# Nanobody swaps against the transcription repressor NadR

The target is the transcription repressor NadR from Synergistota, possibly a single domain of it.

Target sequence: MGREERLNGLLEALESSEEPLSGGALAERLGVSRQAIVQDVATLRGRGVPVVAMSRGYRVDRSQDRPRRVMAVCHQAEQLYDELDLIVSLGGRVVDVFIDHPIYGEIRGNVDVSTGEEVRRFMTLMETTGRRPLLGLSGGFHLHTVEADSEELLDGIEEGLRQSGFLARF

Starting nanobody, numbered sequentially: EVQLVESGGGLVQPGRSLTLSCAASGFTIDFASMGWYRQAPGKQRELVAAINYGGTTYADSVKGRFTISRDNAKNSIYLQMNSLRPEDTALYYCARRYGPNPDSVVVWGQGTQVTVSS

Predicted starting complex, target first:
């Protein structure tokens, strides 16, 4: 299988799947090593394909066709679950988290949660690995890219965050 | 369906202790913010104690006397009330909360009466 044929096969697999595909599953499907998948993904990214790497594998980011809004929040680390659960319970997807670090500039991490179960898994992963949320580096201030099926849903999410006291004040 | 069911209220003498329980169903309390509220006759409902993933907070009037706790295996929270005073007489409610705003309660229990009297 030629390199271009393999890249096309990789792109087709990612575009046809609604769920992230693991590096192992892609390697098996395409008959290559996992290292080759990593290199092929980097090649696709270099060509402008929006491939996202996350804990469950790879996917192509299709969110360009759905509304997104950056929401600024401030709270203590102990309230992270409540914040994320509120957003997803109102129909949102939390794409990422980012802060403005005084030395490094923008620090961004992928989150990609849409359901209460996914939020709980995210919290469990953070707890079991001992990793701390980014908001600790910025005194509780941080931002999320939130995606939803409509601007009306995003308005409701933002209002829910405001009523609960999560929205940052400027 | 999300439900909170309180129990353990009753009539007790001043200086004695009482333990309230709240069993949750329809959601898992592991990381959730929960609280105990109370409403005395003629007064507004007030937060007594709150618990979340990282710790607990207490109203000044009960600090040192009351202790909130959580048992994830039983999906329940508790309020241990020591050194009870007549002014602790109230209907006590269990609540599921969001965020730092104490008025942002999503689910209330039905309440359990605590009466402190001779």
């Amino acid at each position: 299988m030629g390199r271009e044929e393999r890249l096309n096969g990789l792109l087709e697999a990612l575009e046809s799947s609604e769920e992230p595909l693991s590096g192992g599953a892609l390697a098996e499907r395409l008959g290559v090593s996992r290292q080759a998948i990593v290199q092929d993904v980097a090649t696709l990214r270099g060509r402008g394909v929006p491939v996202v790497a996350m804990s469950r594998g790879y996917r192509v980011d299709r969110s360009q066709d759905r509304p997104r809004r950056v929401m600024a929040v401030c709270h203590q680390a102990e309230q992270l679950y409540d914040e994320l659960d509120l957003i997803v319970s109102l129909g949102g997807r939390v794409v990422d988290v980012f802060i403005d670090h005084p030395i490094y500039g923008e620090i961004r991490g992928n989150v990609d949660v849409s359901t209460g179960e996914e939020v709980r898994r995210f919290m469990t992963l953070m707890e079991t690995t001992g990793r701390r949320p980014l908001l600790g580096l910025s005194g509780g201030f941080h931002l999320h890219t939130v995606e939803a099926d409509s601007e009306e849903l995003l308005d409701g999410i933002e209002e829910g965050l405001r009523q609960s006291g999560f929205l940052a004040r400027f | 369906e999300v439900q909170l069911v309180e129990s353990g209220g009753g009539l007790v003498q001043p200086g004695r202790s009482l333990t309230l329980s709240c069993a949750a169903s329809g959601f898992t309390i592991d990381f959730a913010s929960m609280g105990w509220y109370r409403q005395a006759p003629g007064k507004q409902r007030e937060l007594v104690a709150a618990i979340n993933y990282g710790g607990t907070t207490y109203a000044d009037s009960v600090k040192g006397r009351f202790t909130i706790s959580r048992d994830n295996a039983k999906n329940s929270i508790y309020l241990q009330m020591n050194s009870l005073r007549p002014e602790d007489t109230a209907l006590y409610y269990c609540a599921r909360r969001y965020g730092p705003n104490p008025d942002s309660v999503v689910v209330w229990g039905q309440g359990t009466q605590v009466t402190v009297s001779s």

Every structure and binding outcome described here is a computational prediction, not a measurement.

## 1. R96L and P100G

Carrying R96L and P100G, the nanobody is predicted to bind far less readily than the starting design, which serves as the template until a mutant betters it. Binder Arg96 normally forms a salt bridge with target Asp85, while Pro100 rests against target Gln79, Gly165 and Phe166. The mutant cannot be placed reliably; lost charge and a looser CDR3 loop are both plausible causes.

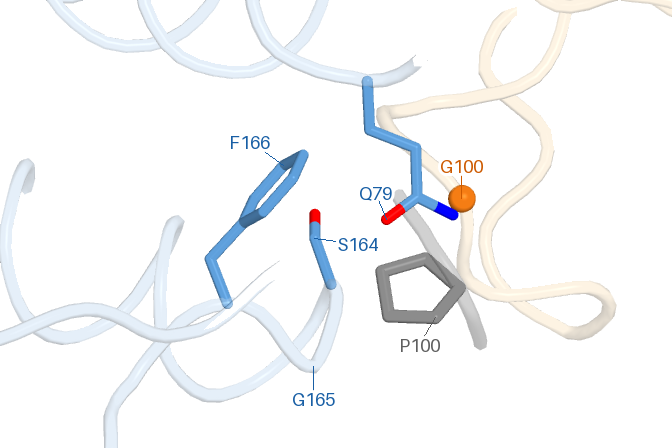
P100G overlaid on the template's pose, with the old side chain gray, the new residue orange, and target Gln79, Ser164, Gly165 and Phe166 blue. Each close-up shows one of several predicted models, with close polar atoms joined by dashes; the description keeps to bonds found in a majority of the models.

## 2. F31L and G54H

If F31L and G54H are made, binding is likely to be poorer. Binder Phe31 lies against target Tyr81, Met123 and Glu127, and Gly54 grazes target Glu78. Leucine may cover that patch less well, or histidine may crowd its surroundings, but the mutant's placement is uncertain.

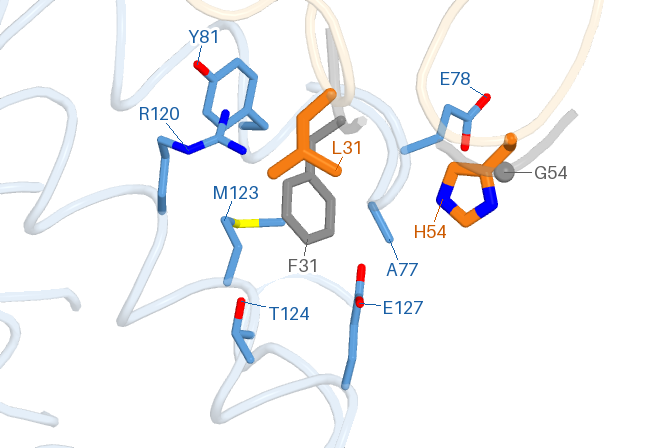
F31L and G54H with target Glu78, Tyr81, Met123 and Glu127.

## 3. R96N and G99Y

Swapping in R96N and G99Y is expected to give a much weaker binder. No dependable pose emerges. Asparagine cannot keep the salt bridge to target Asp85, and tyrosine may not fit where binder Gly99 skims target Gln79, Asp82, Ser164 and Phe166.

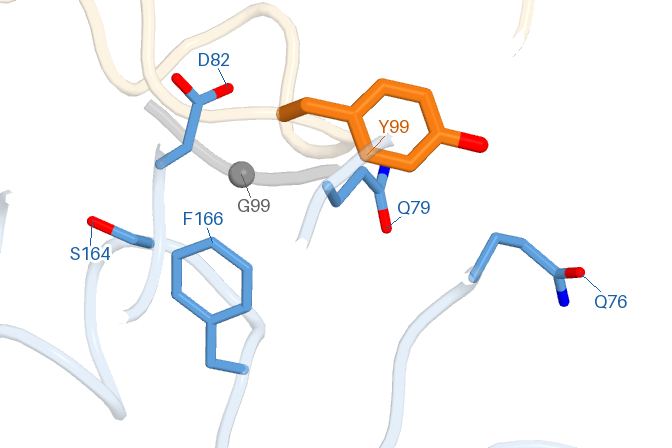
G99Y overlaid on the template's pose, with target Gln79, Asp82, Ser164 and Phe166.

## 4. N52S and Y53L

Predicted engagement of the target by the N52S, Y53L mutant wanes. Contact with target Glu78 passes from binder position 52 to Leu53, and binder Ala32 now meets target Tyr81. Leucine is perhaps a poorer neighbour for a carboxylate than the polar Asn52.

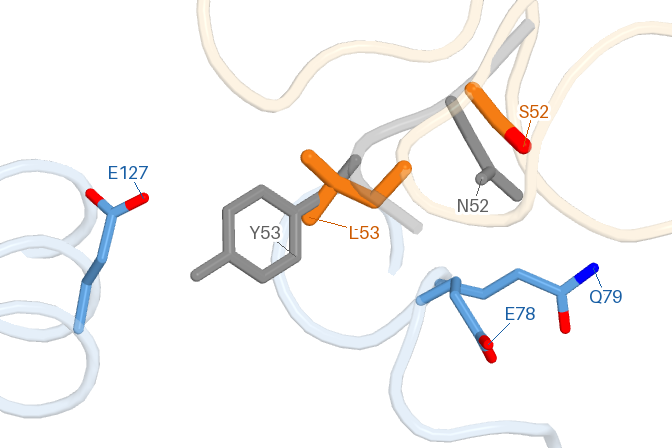
N52S and Y53L with target Glu78, Gln79 and Glu127.

## 5. Y53F, G99A and P100A

Against the template, Y53F, G99A and P100A are predicted to make a poorer binder. The mutant has no trustworthy pose. Losing the proline ring that lies on target Gly165 and Phe166 may matter, but its effect cannot be separated from the other swaps.

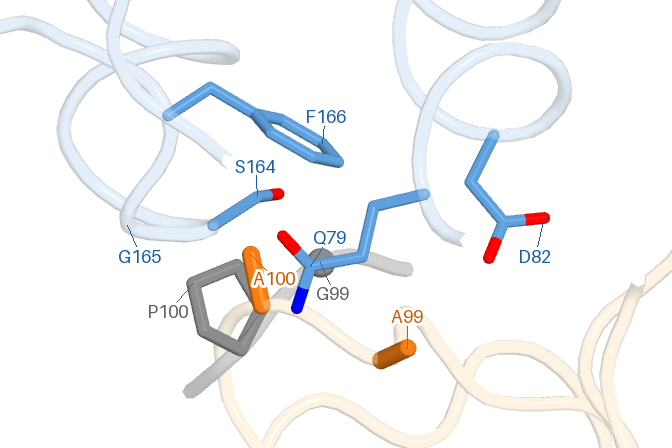
G99A and P100A with target Gln79, Asp82, Gly165 and Phe166.

## 6. Y53R and N101S

With Y53R and N101S, the modelled nanobody binds far less readily. In the template, Tyr53 brushes target Glu78, and Asn101 hydrogen-bonds to the backbone of target Gln163 and Ser164. Arginine might seem a natural partner for Glu78, but the pose is unresolved and the loss unexplained.

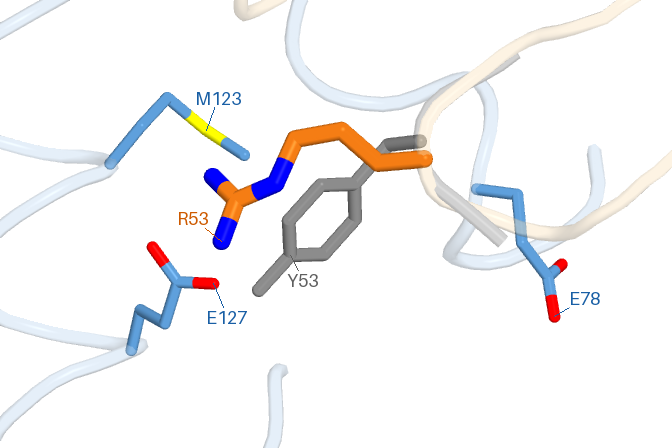
Y53R overlaid on the template's pose, with target Glu78, Met123 and Glu127.

## 7. S33T and S104A

If S33T and S104A are made, predicted binding is better, and this mutant becomes the template. Thr33 preserves serine's side-chain and backbone hydrogen bonds to target Asp82. Ala104 gives up a hydrogen bond to target Ser164 yet stays against it, so that bond appears dispensable. Binder Gly99 also gains a backbone hydrogen bond to Asp82.

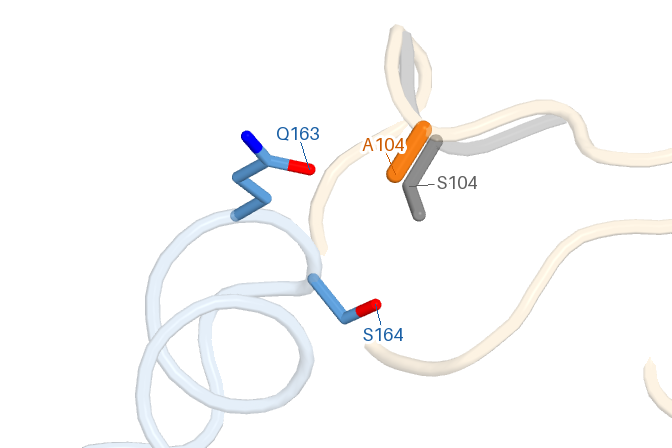
S104A with target Gln163 and Ser164.

## 8. R96Y and N101D

Swapping in R96Y and N101D is predicted to weaken binding greatly. The mutant finds no convincing pose. Both swaps make the binder more negative, which probably suits a surface bearing target Asp82 and Asp85 badly.

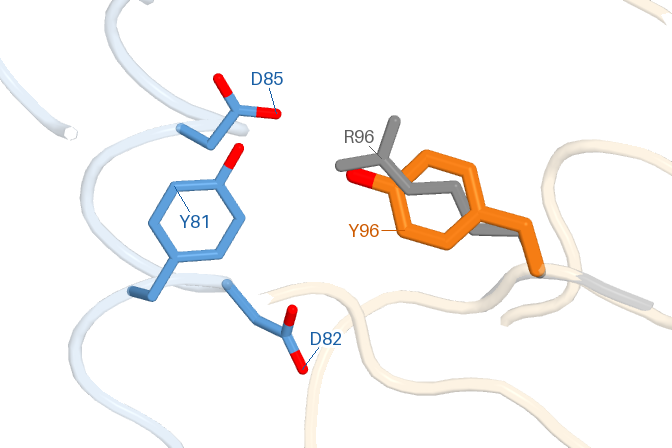
R96Y overlaid on the template's pose, with target Tyr81, Asp82 and Asp85.

## 9. F31H and T33I

Modelled engagement by the F31H, T33I mutant declines. The nanobody adopts a different pose, with His31 on target Phe98 and Leu143, and Ile33 on target Phe141 and Phe170. Isoleucine lacks the hydroxyl that serine and threonine offer target Asp82, which may help explain the move.

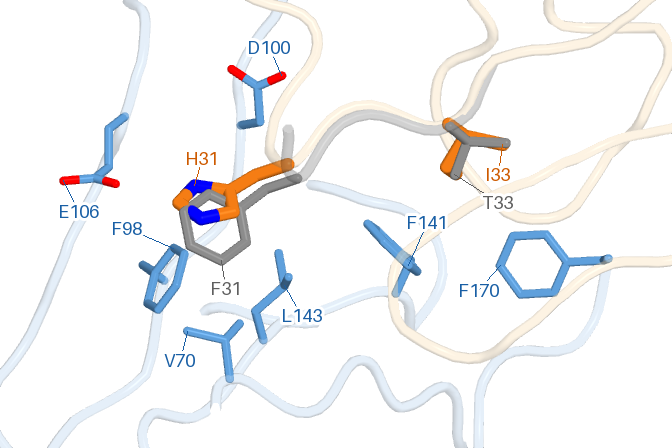
F31H and T33I, with the old binder overlaid on the new pose near target Phe98, Phe141, Leu143 and Phe170.

## 10. F31W and R97K

F31W and R97K are predicted to leave binding about unchanged, so the template stays. Trp31 keeps contact with target Tyr81 and Met123, reaches Arg120 and hydrogen-bonds to Glu127, while binder position 97 remains peripheral. Losses elsewhere may offset this, including binder Asp30's salt bridge to target Arg120 and Gly99's bond to target Asp82.

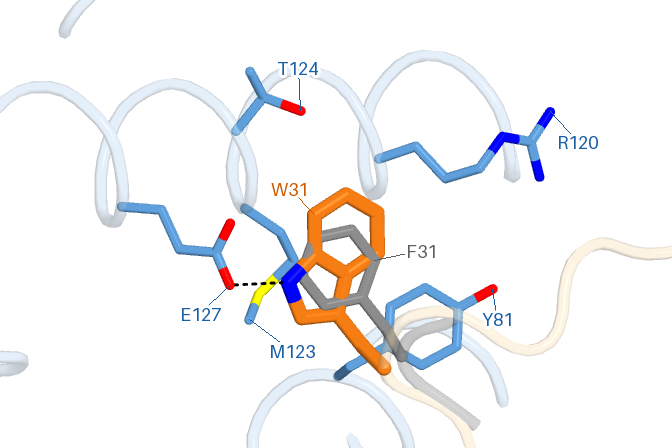
F31W with target Tyr81, Arg120, Met123 and Glu127.

## 11. F31Y, N101S and V105I

Carrying F31Y, N101S and V105I, the nanobody is predicted to bind more readily and becomes the template. Tyr31 lies against target Tyr81, Arg120, Met123 and Glu127, and its hydroxyl allows hydrogen bonds to Thr124 and Glu127. Where Val105 has no lasting contact, Ile105 meets target Leu86, Gly160 and Gln163 and makes a backbone hydrogen bond to Ser164. Ser101 retains asparagine's contacts, hinting that Y53R is the liability in mutant 6.

Binder Arg96 adds a salt bridge to target Asp82, and Asp103 a backbone hydrogen bond to target Gln163, while binder Tyr98 and Gly99 lose some contacts with the target aspartates. No single swap can be credited.

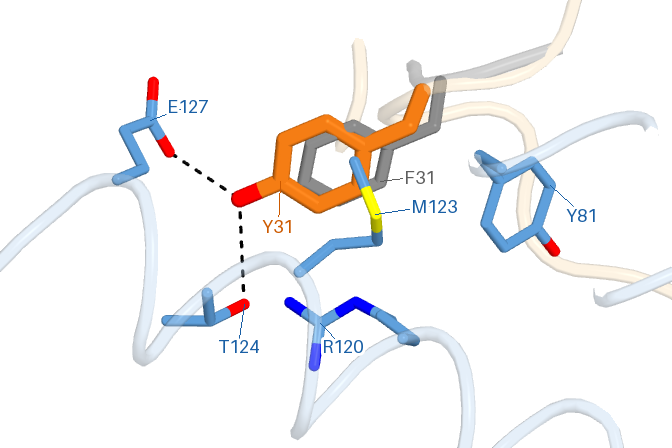
F31Y with target Tyr81, Arg120, Met123, Thr124 and Glu127.

## 12. G99D and D103L

If G99D and D103L are made, binding is expected to be far poorer. Asp99 gains hydrogen bonds to target Gln79 and, through backbone, Asp82, but bringing like charges together may cost more than these repay. Leu103 loses its hold on target Gln163, as does the hydrogen bond from binder Ser101, and Ile105 leaves target Leu86.

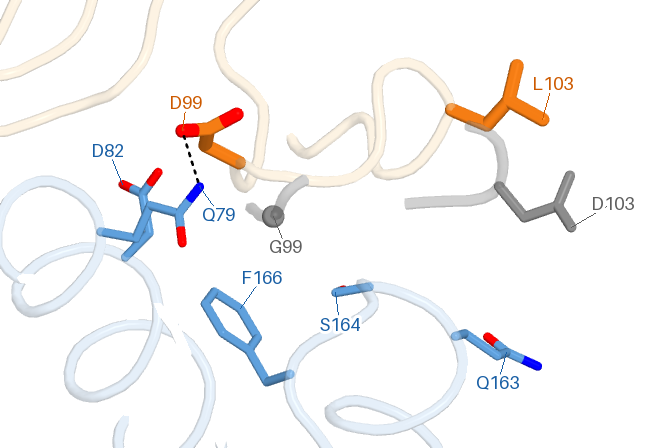
G99D and D103L with target Gln79, Asp82 and Gln163.

## 13. D30L and I105L

Swapping in D30L and I105L gives a roughly equal binder in the prediction, and the template is kept. Leu105 reproduces isoleucine's contacts apart from target Gly160, suggesting that either aliphatic residue serves. Binder position 30 stays marginal. Small shifts may cancel: Tyr53 gains a hydrogen bond to target Glu127, while Tyr31 slips off target Arg120.

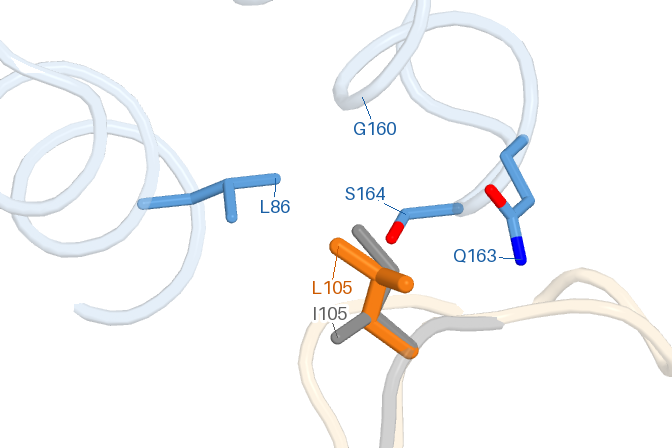
I105L with target Leu86, Gly160, Gln163 and Ser164.

## 14. G54P, R97Y and P100L

Computed engagement by the G54P, R97Y, P100L mutant falls sharply. Pro54 meets target Glu78 and Tyr97 stays peripheral, but Leu100 loses proline's seat on target Gly165 and Phe166. Binder Tyr31 also loses its bond to target Thr124. Together with mutants 1 and 5, this suggests that Pro100's compact, rigid ring matters, although it is never swapped alone.

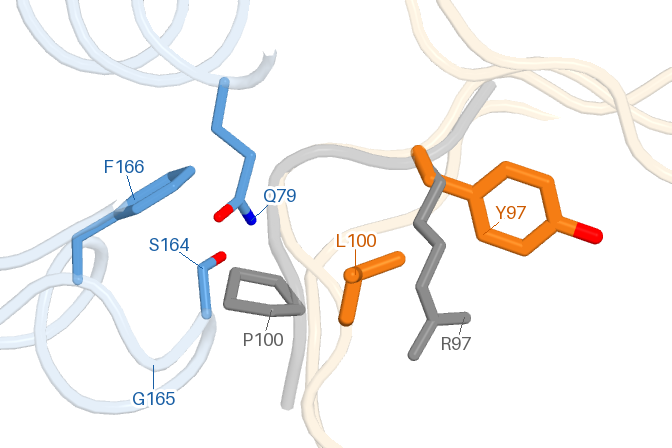
P100L and R97Y with target Gln79, Ser164, Gly165 and Phe166.

## 15. Y31W and R96H

Against the template, Y31W and R96H are predicted to make a far poorer binder. Shorter and mostly uncharged, His96 forfeits the salt bridges to target Asp82 and Asp85. Trp31 keeps the hydrogen bond to target Glu127 but not to Thr124. Since tryptophan appears tolerated in mutant 10, the lost arginine is the likelier main cause.

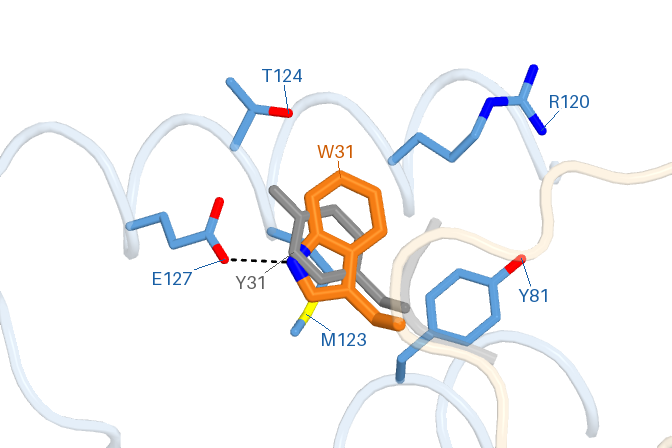
Y31W with target Tyr81, Arg120, Met123, Thr124 and Glu127.

## 16. R97I and V106T

With R97I and V106T, the nanobody is predicted to bind more readily, and both swaps enter the template. Ile97, like arginine, only grazes target Asp82, and neither residue at binder position 106 makes persistent contact. The contacts do not explain the gain.

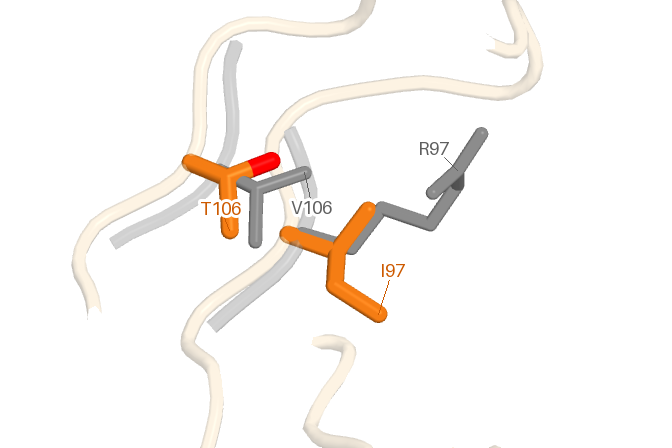
R97I and V106T, with no target residue near enough to draw.

## 17. Y98V and A104Y

If Y98V and A104Y are made, predicted binding is far poorer. Tyr98 lies on target Asp85 and Leu86 and makes a backbone hydrogen bond to Ser164, whereas Val98 contacts only target Phe166. Tyr104 spreads across target Gln163, Ser164 and Gly165, but binder Ser101 loses its bond to Gln163 and Pro100 leaves target Gln79. Redistributing bulk may unseat the loop.

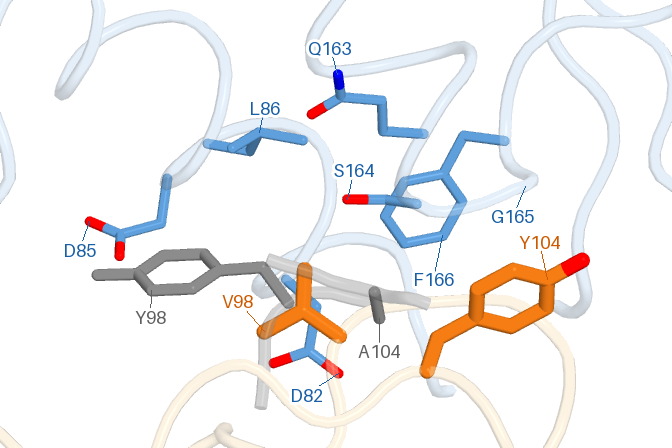
Y98V and A104Y with target Asp85, Leu86, Gln163, Ser164 and Phe166.

## 18. R96Y and A104F

Swapping in R96Y and A104F is expected to leave a much weaker binder. Its pose cannot be assigned reliably. Tyrosine offers no positive charge to target Asp82 and Asp85, and phenylalanine may be too large for alanine's place against target Ser164.

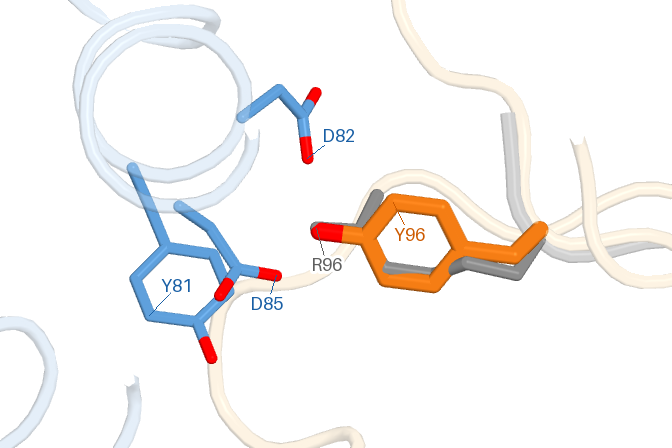
R96Y overlaid on the template's pose, with target Tyr81, Asp82 and Asp85.

## What the predictions favor

The best design is mutant 16, predicted to bind far better than the start, with a confidently modelled interface. It carries F31Y, S33T, R97I, N101S, S104A, V105I and V106T.

Final sequence: EVQLVESGGGLVQPGRSLTLSCAASGFTIDYATMGWYRQAPGKQRELVAAINYGGTTYADSVKGRFTISRDNAKNSIYLQMNSLRPEDTALYYCARIYGPSPDAITVWGQGTQVTVSS

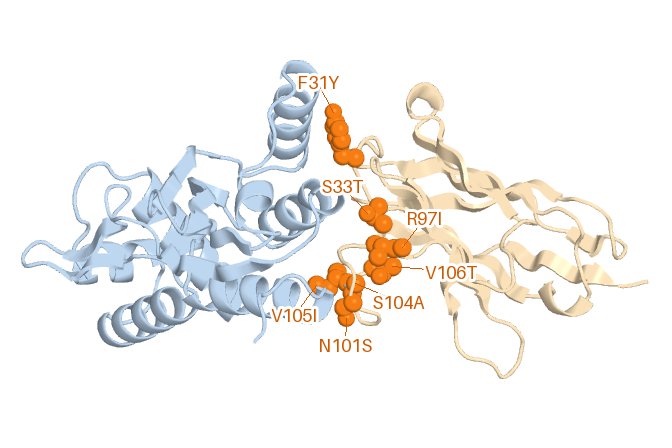
The final complex, with the target pale blue, the binder pale orange and side chains that differ from the start as orange spheres.

Because swaps always come in groups, preferences at individual positions are inferences. The predictions favor a binder that meets target Asp82 and Asp85 with arginine at 96, supported by a small hydroxyl residue at 33. At 31 they favor a large aromatic, particularly tyrosine, which covers target Tyr81 and Met123 while hydrogen-bonding to Thr124 and Glu127.

In CDR3, they favor Tyr98 against target Asp85 and Leu86, Pro100 on target Gly165 and Phe166, and isoleucine or leucine at 105 against target Leu86. Small polar residues at 101 and 103 and alanine at 104 suit the stretch around target Gln163 and Ser164. Ile97 and Thr106 are favored as a pair, for reasons the contacts leave open.

The swaps to avoid, on these predictions, are those that remove Arg96, Pro100 or the hydroxyl at 33, shrink Tyr98, enlarge Gly99 or put an aromatic ring at 104. No mutant that alters binder positions 52 to 54 matches its template either.